Tuning a nanobody against cell adhesion molecule 2

The target is an Ig-like C2-type domain of human cell adhesion molecule 2, and the binder is a nanobody (VHH) of 123 residues.

Target sequence: PSVKIIPSTPFPQEGQPLILTCESKGKPLPEPVLWTKDGGELPDPDRMVVSGRELNILFLNKTDNGTYRCEATNTIGQSSAEYVLI

Starting nanobody: QWQLVESGGGLVQAGGSLRLSCTASGFPFSIYILGWYRQTAGNEREWVAFISPRGKLYYADSVKGRFTISRDNAKNTVYLQMNSLKPEDTAVYYCAALGLVEKGGSYILELYWGQGTPVTVSS

This is the structural model for those sequences.
Amino acid sequence: PSVKIIPSTPFPQEGQPLILTCESKGKPLPEPVLWTKDGGELPDPDRMVVSGRELNILFLNKTDNGTYRCEATNTIGQSSAEYVLI
Amino acid sequence: QWQLVESGGGLVQAGGSLRLSCTASGFPFSIYILGWYRQTAGNEREWVAFISPRGKLYYADSVKGRFTISRDNAKNTVYLQMNSLKPEDTAVYYCAALGLVEKGGSYILELYWGQGTPVTVSS
């Protein structure tokens, strides 16, 4: 599959919500995507909640700077996309 | 139904302390991130402090070391202890609850506000 990450706003602000959507092209199948931050697990399960293809950051914190990655897997291989939050 | 009621605001001299309270009714308080925003006249509101359902604490840089947030889930209440107050802390303080709640097979981001409690810090 082909994926990209679409932020809910081009201007993320500390203390405000941000939703990152892992959008796939082609014939979409409902399946969970894998979200990581800086090559590891998401840091804050109470505040960063995965729902389907969305990573919901309920409010942005200064420590959220970094590279977010979503991965989608099909029967042939994997596709991924990255979003850099500053 | 859903209600957040702030109390504890008022007038205090610089260097003094106040304790704000926010009591919730009509919702499952224990699963929400709770916190406080504040707004000065003519400016956007800014976040102050949040506490997660599991007790993780978040503070804005301007209040770290001076303010303490806590929650009492048995009383459906979140508190903000404000010490060493400065004139720049003068604002209307708003209680907020944030959560991602499942409705109809989907998750909905919910954000609720109180009506605000004014705090004035005189020099």
């Amino acid at each position: 599959p082909s994926v990209k990450i679409i932020p809910s706003t081009p201007f993320p602000q500390e203390g405000q919500p941000l939703i990152l959507t892992c959008e796939s092209k082609g014939k979409p199948l409902p399946e969970p995507v894998l979200w990581t931050k800086d090559g590891g697990e998401l840091p804050d399960p109470d505040r960063m909640v995965v729902s389907g293809r969305e990573l919901n950051i309920l409010f942005l914190n200064k420590t959220d700077n970094g590279t977010y990655r979503c991965e989608a897997t099909n029967t042939i291989g994997q596709s991924s996309a990255e979003y850099v939050l500053i | 139904q859903w209600q957040l009621v702030e109390s504890g605001g008022g007038l205090v001299q610089a260097g003094g302390s106040l304790r704000l309270s926010c009591t919730a009714s009509g919702f499952p308080f224990s699963i929400y991130i709770l916190g406080w925003y504040r707004q000065t006249a003519g400016n956007e509101r800014e976040w102050v402090a949040f506490i997660s359902p599991r007790g993780k604490l978040y503070y804005a840089d301007s209040v770290k070391g001076r303010f303490t947030i806590s929650r009492d889930n048995a009383k459906n209440t979140v508190y903000l202890q404000m010490n060493s107050l400065k004139p720049e802390d003068t604002a209307v303080y708003y209680c907020a609850a944030l959560g991602l709640v499942e409705k109809g097979g989907s998750y909905i981001l919910e954000l609720y506000w109180g009506q605000g409690t004014p705090v004035t810090v005189s020099s």

The site on the target mixes charged and greasy surface. Its loops carry E14, G15 and P17, the charged group D44, D46 and R47, and the hydrophobic pair L58 and F59. Strands contribute I19, V49, S51 and N56, and a helix adds K62.

Residues are numbered sequentially along each chain, not by an antibody scheme, and every change is made in the binder. All structures and binding outcomes here are computational predictions, not observations. Each mutant is built on the current lead, the best design so far, and compared with it.

The starting nanobody has no reliable modelled placement on the target, so the contacts of its CDR3 residues G99 and Y107 are unknown. How does G99L+Y107R alter the way it recognises the target? Predicted recognition worsens. The mutant cannot be placed either. Replacing glycine restricts a loop's backbone and arginine adds a charge, but no contacts show whether either matters.

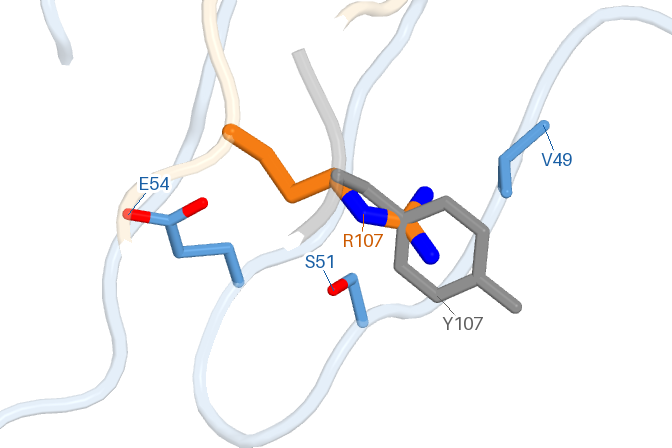
Y107R is shown with target V49, S51 and E54, with the old side chain in gray, the new one in orange and the target's residues in blue. Dashes in these pictures mark polar contacts in a single prediction; a bond that most other predictions lack is treated as absent in the text.

G99L+L109F pairs the same glycine replacement with an aromatic ring further along CDR3, where L109 also has no known partners. How does binding shift, if at all? It is predicted to shift downward, and the placement stays uncertain. G99L is common to both mutants so far, which makes it a suspect, though it is not tested alone.

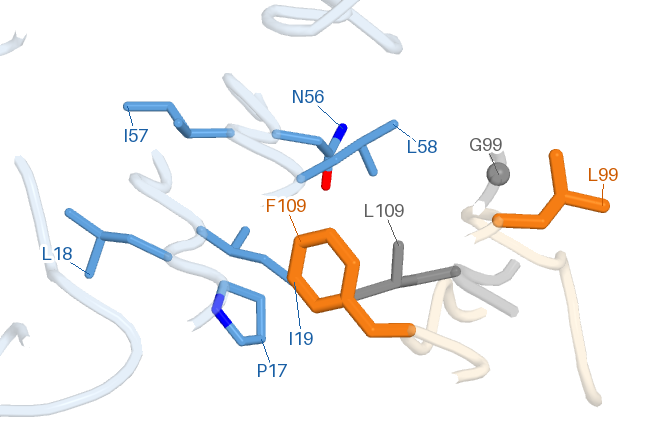
G99L+L109F is shown with target P17, I19, N56 and L58.

In CDR2, F50L+S52M trades a ring for leucine and a small hydroxyl for methionine, at positions whose contacts are unresolved. Would this count as affinity maturation? No, predicted affinity stays about flat, and the lead is kept. Without a dependable structure, two harmless changes cannot be told from two that cancel.

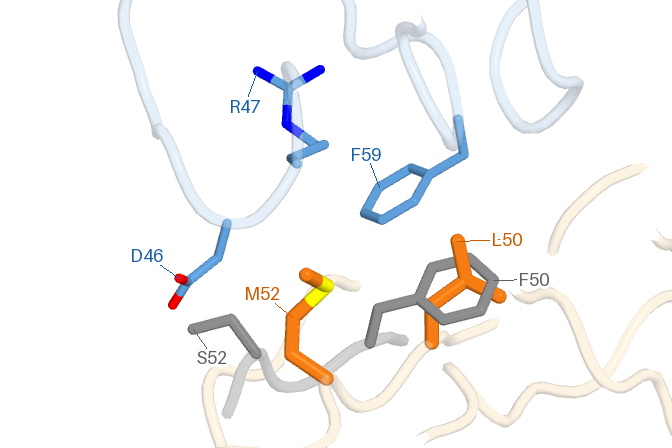
F50L+S52M is shown with target D46, R47 and F59.

I33D+F50L repeats that leucine and puts an acid in CDR1, where the surroundings of I33 are likewise unknown. How does it stack up against the current lead? It falls behind in predicted binding, with no settled pose. Since F50L also appears in a level mutant, the charge at 33 is a plausible cause, although the absence of S52M could matter too.

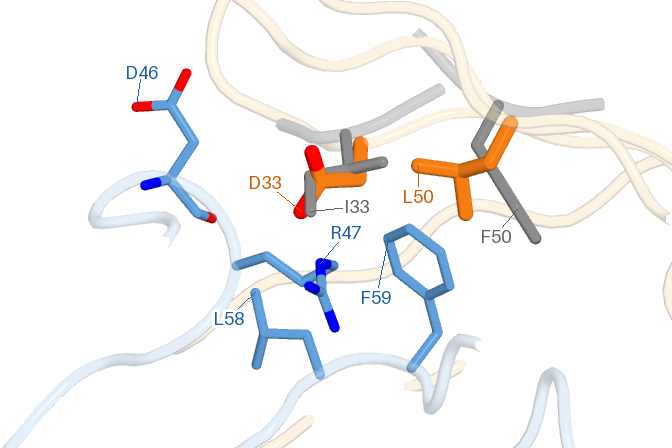
I33D+F50L is shown with target D46, R47, L58 and F59.

F50Y+Y107N adds a hydroxyl to one ring and replaces another with a small amide. Neither original ring has an assigned contact. Is binding increased, decreased or unchanged? It is computed to decrease. The mutant's position on the target is unclear, so contacts offer no explanation.

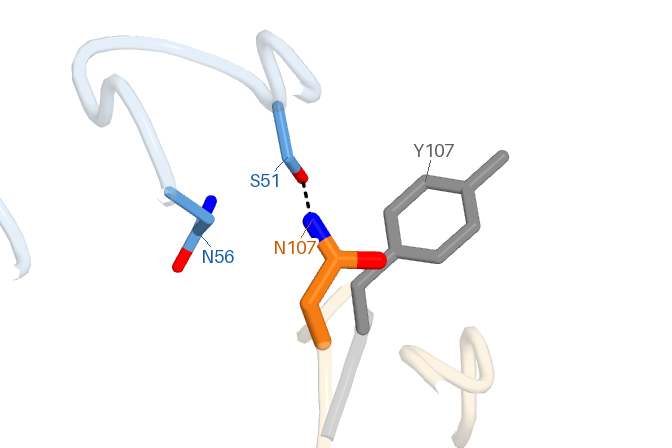
Y107N is shown with target S51 and N56.

P53T+G104L replaces a CDR2 proline and a CDR3 glycine, both without known partners. What does it do to binding? Nothing notable: predicted binding holds steady, and the changes are not kept. This mutant can be placed, however. Its T53 hydrogen-bonds to target D46, while its L104 makes no lasting contact. A hydroxyl suits a carboxylate, but a plausible hydrogen bond need not bring a net gain.

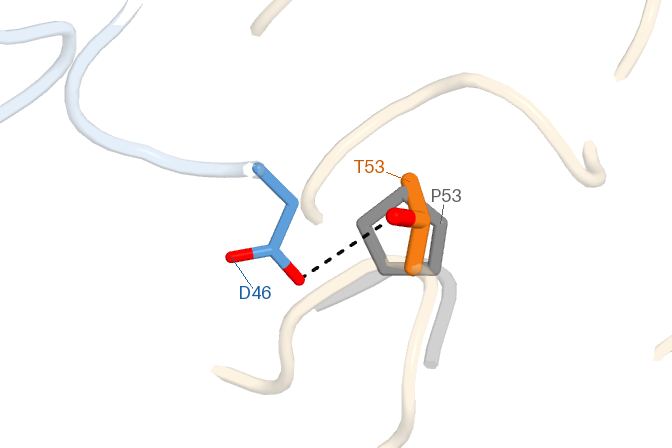
P53T is shown with target D46.

I33V+L100Y shortens a CDR1 side chain and enlarges one in CDR3, again in the unplaced starting design. How does it alter recognition of the target? Modelled recognition worsens. No trustworthy pose emerges to distinguish lost packing at 33 from excess bulk at 100.

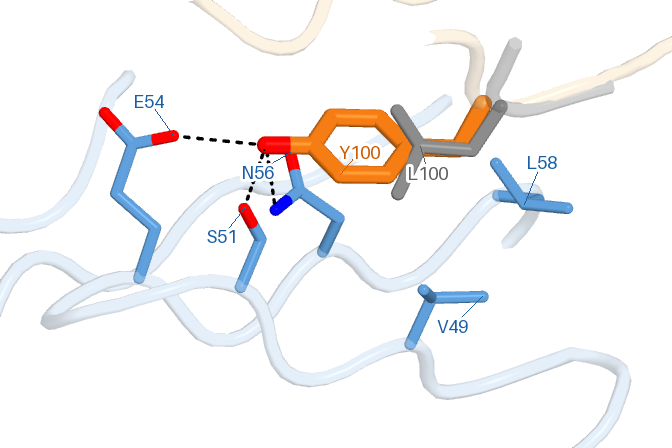
L100Y is shown with target V49, S51, E54, N56 and L58.

R54K+Y58E keeps a positive charge at binder position 54 and turns a CDR2 tyrosine into an acid. What the old residues touch is undetermined. Which way, if any, does binding move? The prediction moves downward. The new contacts are unknown as well, though on chemistry alone Y58E is the more drastic change.

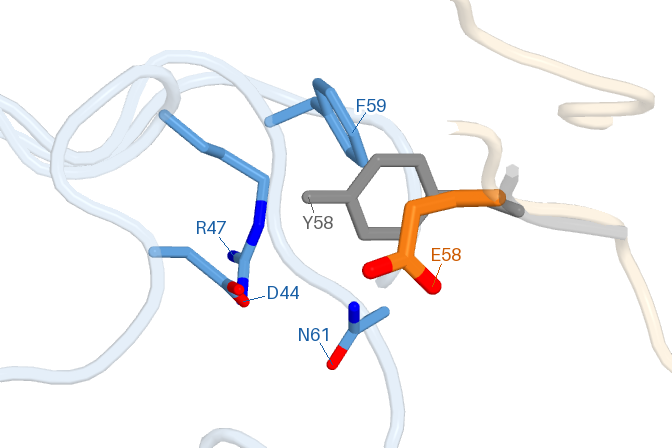
Y58E is shown with target D44, R47, F59 and N61.

R54V+Y58N puts smaller, uncharged side chains at the same two unmapped positions. Would it be considered affinity-maturing? No, it erodes predicted affinity, and again the binder cannot be placed. Both mutants remove the binder's R54 and Y58, suggesting that at least one of them is useful.

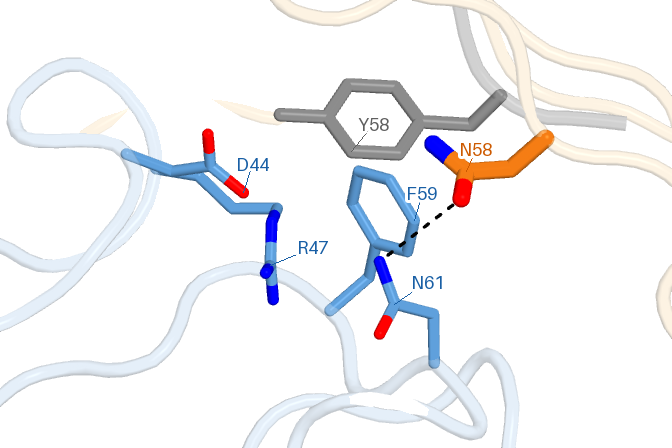
Y58N is shown with target D44, R47, F59 and N61.

I33L+F50V moves a side-chain branch in CDR1 and shrinks a hydrophobic residue in CDR2, neither with established contacts. How does it compare with the current lead? It comes out ahead in predicted binding and becomes the new lead. The binder now has a defined pose, with its L33 against target R47 and L58 and its V50 against target F59.

Leucine can pack on both the hydrocarbon stem of an arginine and another leucine, and valine may leave more room for the target's ring than a second ring would. The two changes arrive together, so they share the credit.

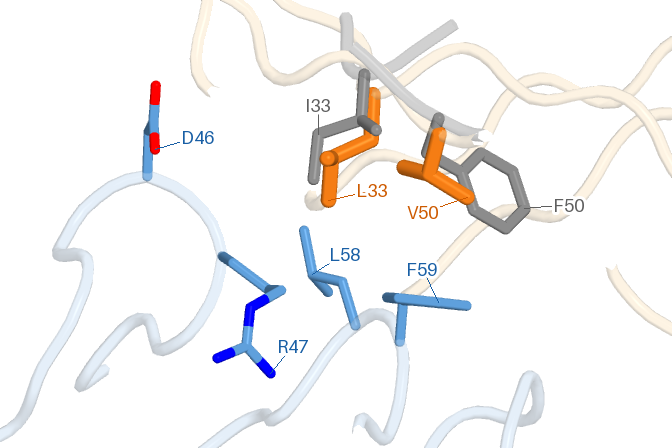
I33L+F50V is shown with target D46, R47, L58 and F59.

In this lead, binder S52 hydrogen-bonds to target D46, and binder P53 rests against the same aspartate. Is binding increased, decreased or unchanged by S52R+P53Y? It is predicted to decrease sharply, and the defined pose is lost. Arginine beside an acid looks attractive on charge alone, but both new side chains are much larger and probably cannot fit where the loop approaches the target so closely.

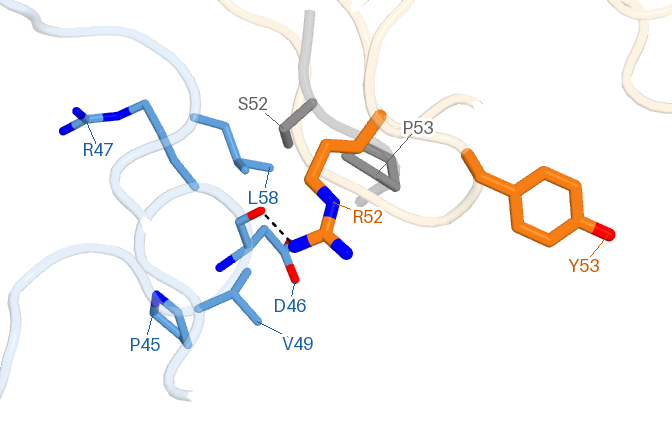
S52R+P53Y is shown with target P45, D46, R47, V49 and L58.

Binder Y58 hydrogen-bonds to target D44 and R47 and packs against both, as well as target F59. Binder Y107 lies against target S51. What does Y58V+Y107W do to binding? It greatly weakens predicted binding, leaving no reliable placement. Valine has neither the reach nor the hydroxyl of tyrosine, a likely cost that fits the earlier results with glutamate and asparagine at 58. The larger ring at 107 may also contribute.

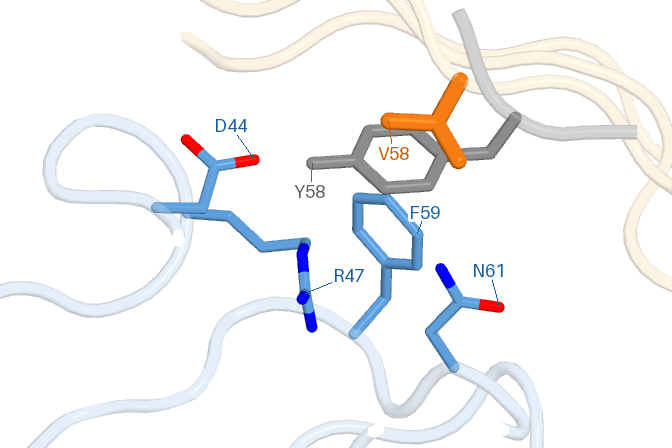
Y58V is shown with target D44, R47, F59 and N61.

Binder V50 sits against target F59, and binder P53 against target D46. How does V50F+P53T alter recognition? Recognition is predicted to worsen. The restored F50 still meets target F59, but T53 only grazes target D46.

Elsewhere, binder L33 gains packing on target F59, binder S52 packs on target D46, and binder E44 hydrogen-bonds to target Q13, while binder Y58 loses its hydrogen bond to target R47. The interface seems to shift, and its added contacts apparently do not repay what is lost.

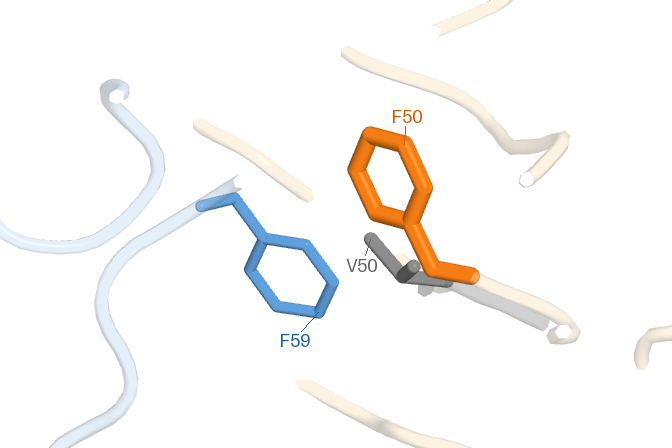
V50F is shown with target F59.

Binder L34 in CDR1 has no persistent contact with the target, whereas L109 in CDR3 packs against target P17 and L58. How does binding shift, if at all, with L34M+L109I? It shifts upward in the prediction, and this mutant becomes the lead. I109 keeps both partners and also reaches target I19 and N56, while M34 still makes no steady contact.

Binder R54 gains a salt bridge to target D46, and binder S52 packs on that acid. Target L58 gains binder L100 as a partner and loses binder L33. The benefit could come from broader packing at 109 or from methionine adjusting the loops from within.

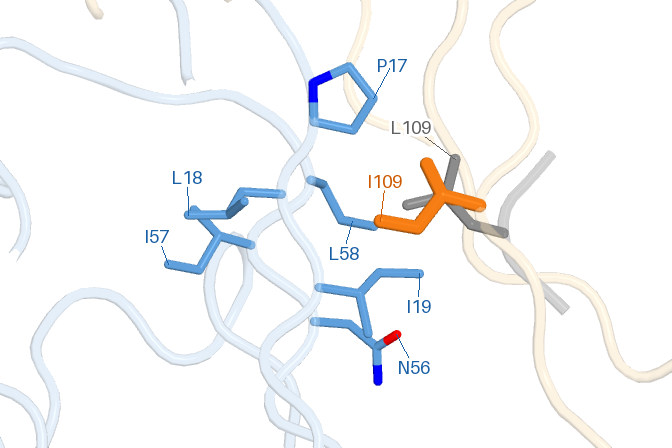
L109I is shown with target P17, I19, N56 and L58.

Binder L33 now packs only on target R47, and binder P53 still meets target D46. Would L33I+P53T mature affinity? No, expected affinity erodes. I33 touches both R47 and L58 of the target, but T53 hardly reaches target D46, and binder S52 stops packing there.

Both mutants that add P53T to a placed lead loosen this contact, so proline may help hold CDR2 in shape. That remains tentative: each also undoes half of I33L+F50V, and P53T+G104L is level with the starting design.

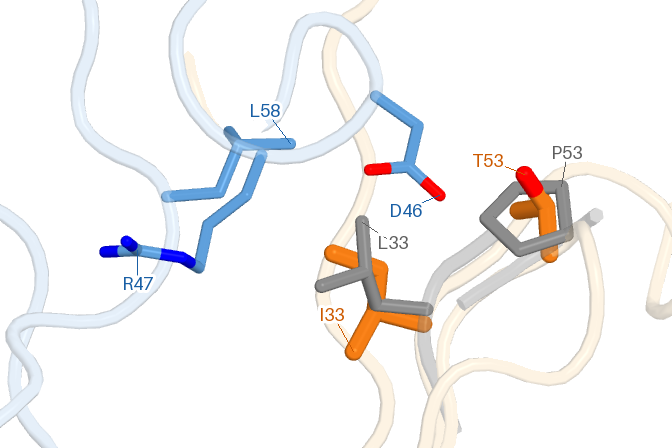
L33I+P53T is shown with target D46, R47 and L58.

In CDR3, L98 only brushes target L58 and F59, while I109 contacts target P17, I19, N56 and L58. How does L98V+I109L stack up against the current lead? It is ahead on computed binding, and both changes are carried forward. V98 packs against target L58, and L109 keeps all of isoleucine's partners except target N56.

Binder L33 regains target L58 and binder L111 picks up target P17, although target D46 loses its packing with binder S52 and its salt bridge with binder R54. The compact valine may let the hydrophobic surfaces settle together. Evidently neither isoleucine at 109 nor that salt bridge is required.

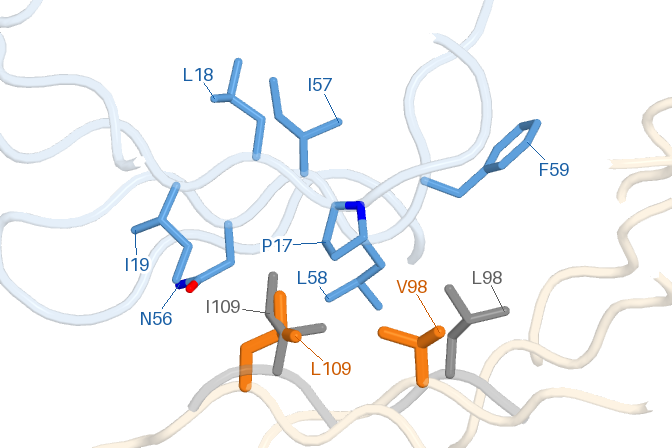
L98V+I109L is shown with target P17, I19, N56, L58 and F59.

Binder K56 lies against target D44 and forms a salt bridge with it. Binder Y58 hydrogen-bonds to target D44 and R47 and packs on target R47 and F59. Is binding increased, decreased or unchanged by K56H+Y58I? Predicted binding is decreased, so the lead stands. H56 scarcely contacts target D44, and I58 packs on target F59 and N61 without the tyrosine's hydrogen bonds. Histidine is shorter than lysine and mostly neutral, and isoleucine has no polar tip, so the pair probably leaves these target charges poorly matched.

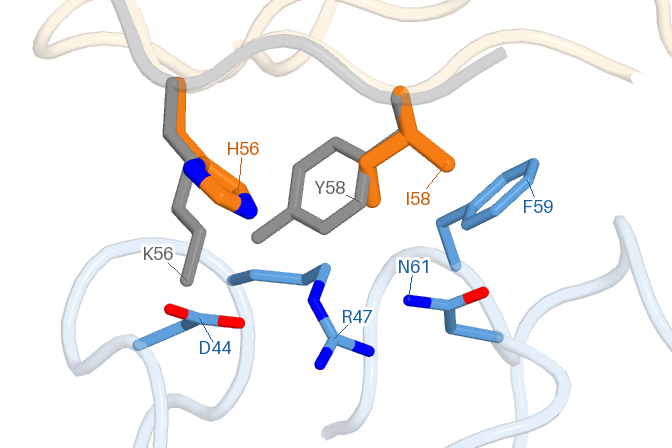
K56H+Y58I is shown with target D44, R47, F59 and N61.

The best design overall is the lead produced by L98V+I109L. With position 109 back to leucine, it differs from the start by I33L+L34M+F50V+L98V. Its predicted binding is far better than the starting nanobody's, and its interface is modelled with moderate confidence.

Final nanobody: QWQLVESGGGLVQAGGSLRLSCTASGFPFSIYLMGWYRQTAGNEREWVAVISPRGKLYYADSVKGRFTISRDNAKNTVYLQMNSLKPEDTAVYYCAAVGLVEKGGSYILELYWGQGTPVTVSS

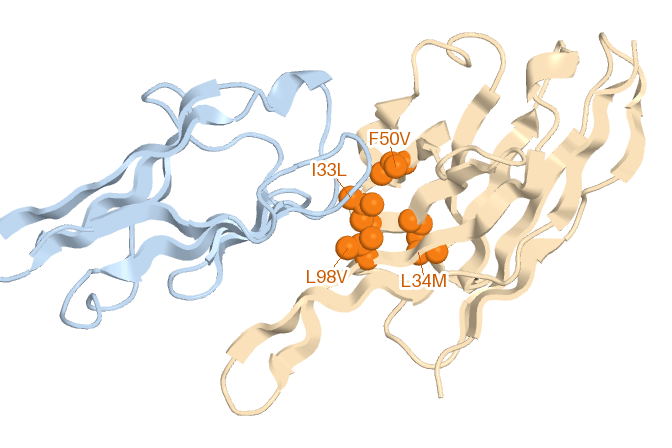
The whole final complex is shown with the target in pale blue, the binder in pale orange and the side chains that differ from the start as orange spheres.

Against this target, the predictions favor aliphatic side chains of modest size over the hydrophobic patch. Binder L33, V50 and V98 together cover target L58 and F59. CDR3 extends that surface, with L109 on target P17, I19 and L58, L111 on target P17, and L100 on target V49 and N56. Binder M34 is retained, though any benefit is presumably indirect.

At the target's charged loop, they favor keeping the original chemistry of CDR2: a small hydroxyl at 52, proline at 53 and the backbone of 54 against target D46, a positive charge at 56 for target D44, and tyrosine at 58 to link target D44, R47 and F59. The framework also contributes, though no mutant tests it. Binder Y37 hydrogen-bonds to the backbone of target G15, binder W47 hydrogen-bonds to target E14 and packs on target F59, and binder D61 pairs with target K62.

The predictions argue against replacing binder Y58, crowding positions 52 and 53, putting a ring at 50 or an acid at 33, and exchanging G99 for leucine. Every mutant that replaces Y107 also fares worse. Each warning rests on paired changes, but together they suggest that a close fit counts for more here than added bulk or extra contacts.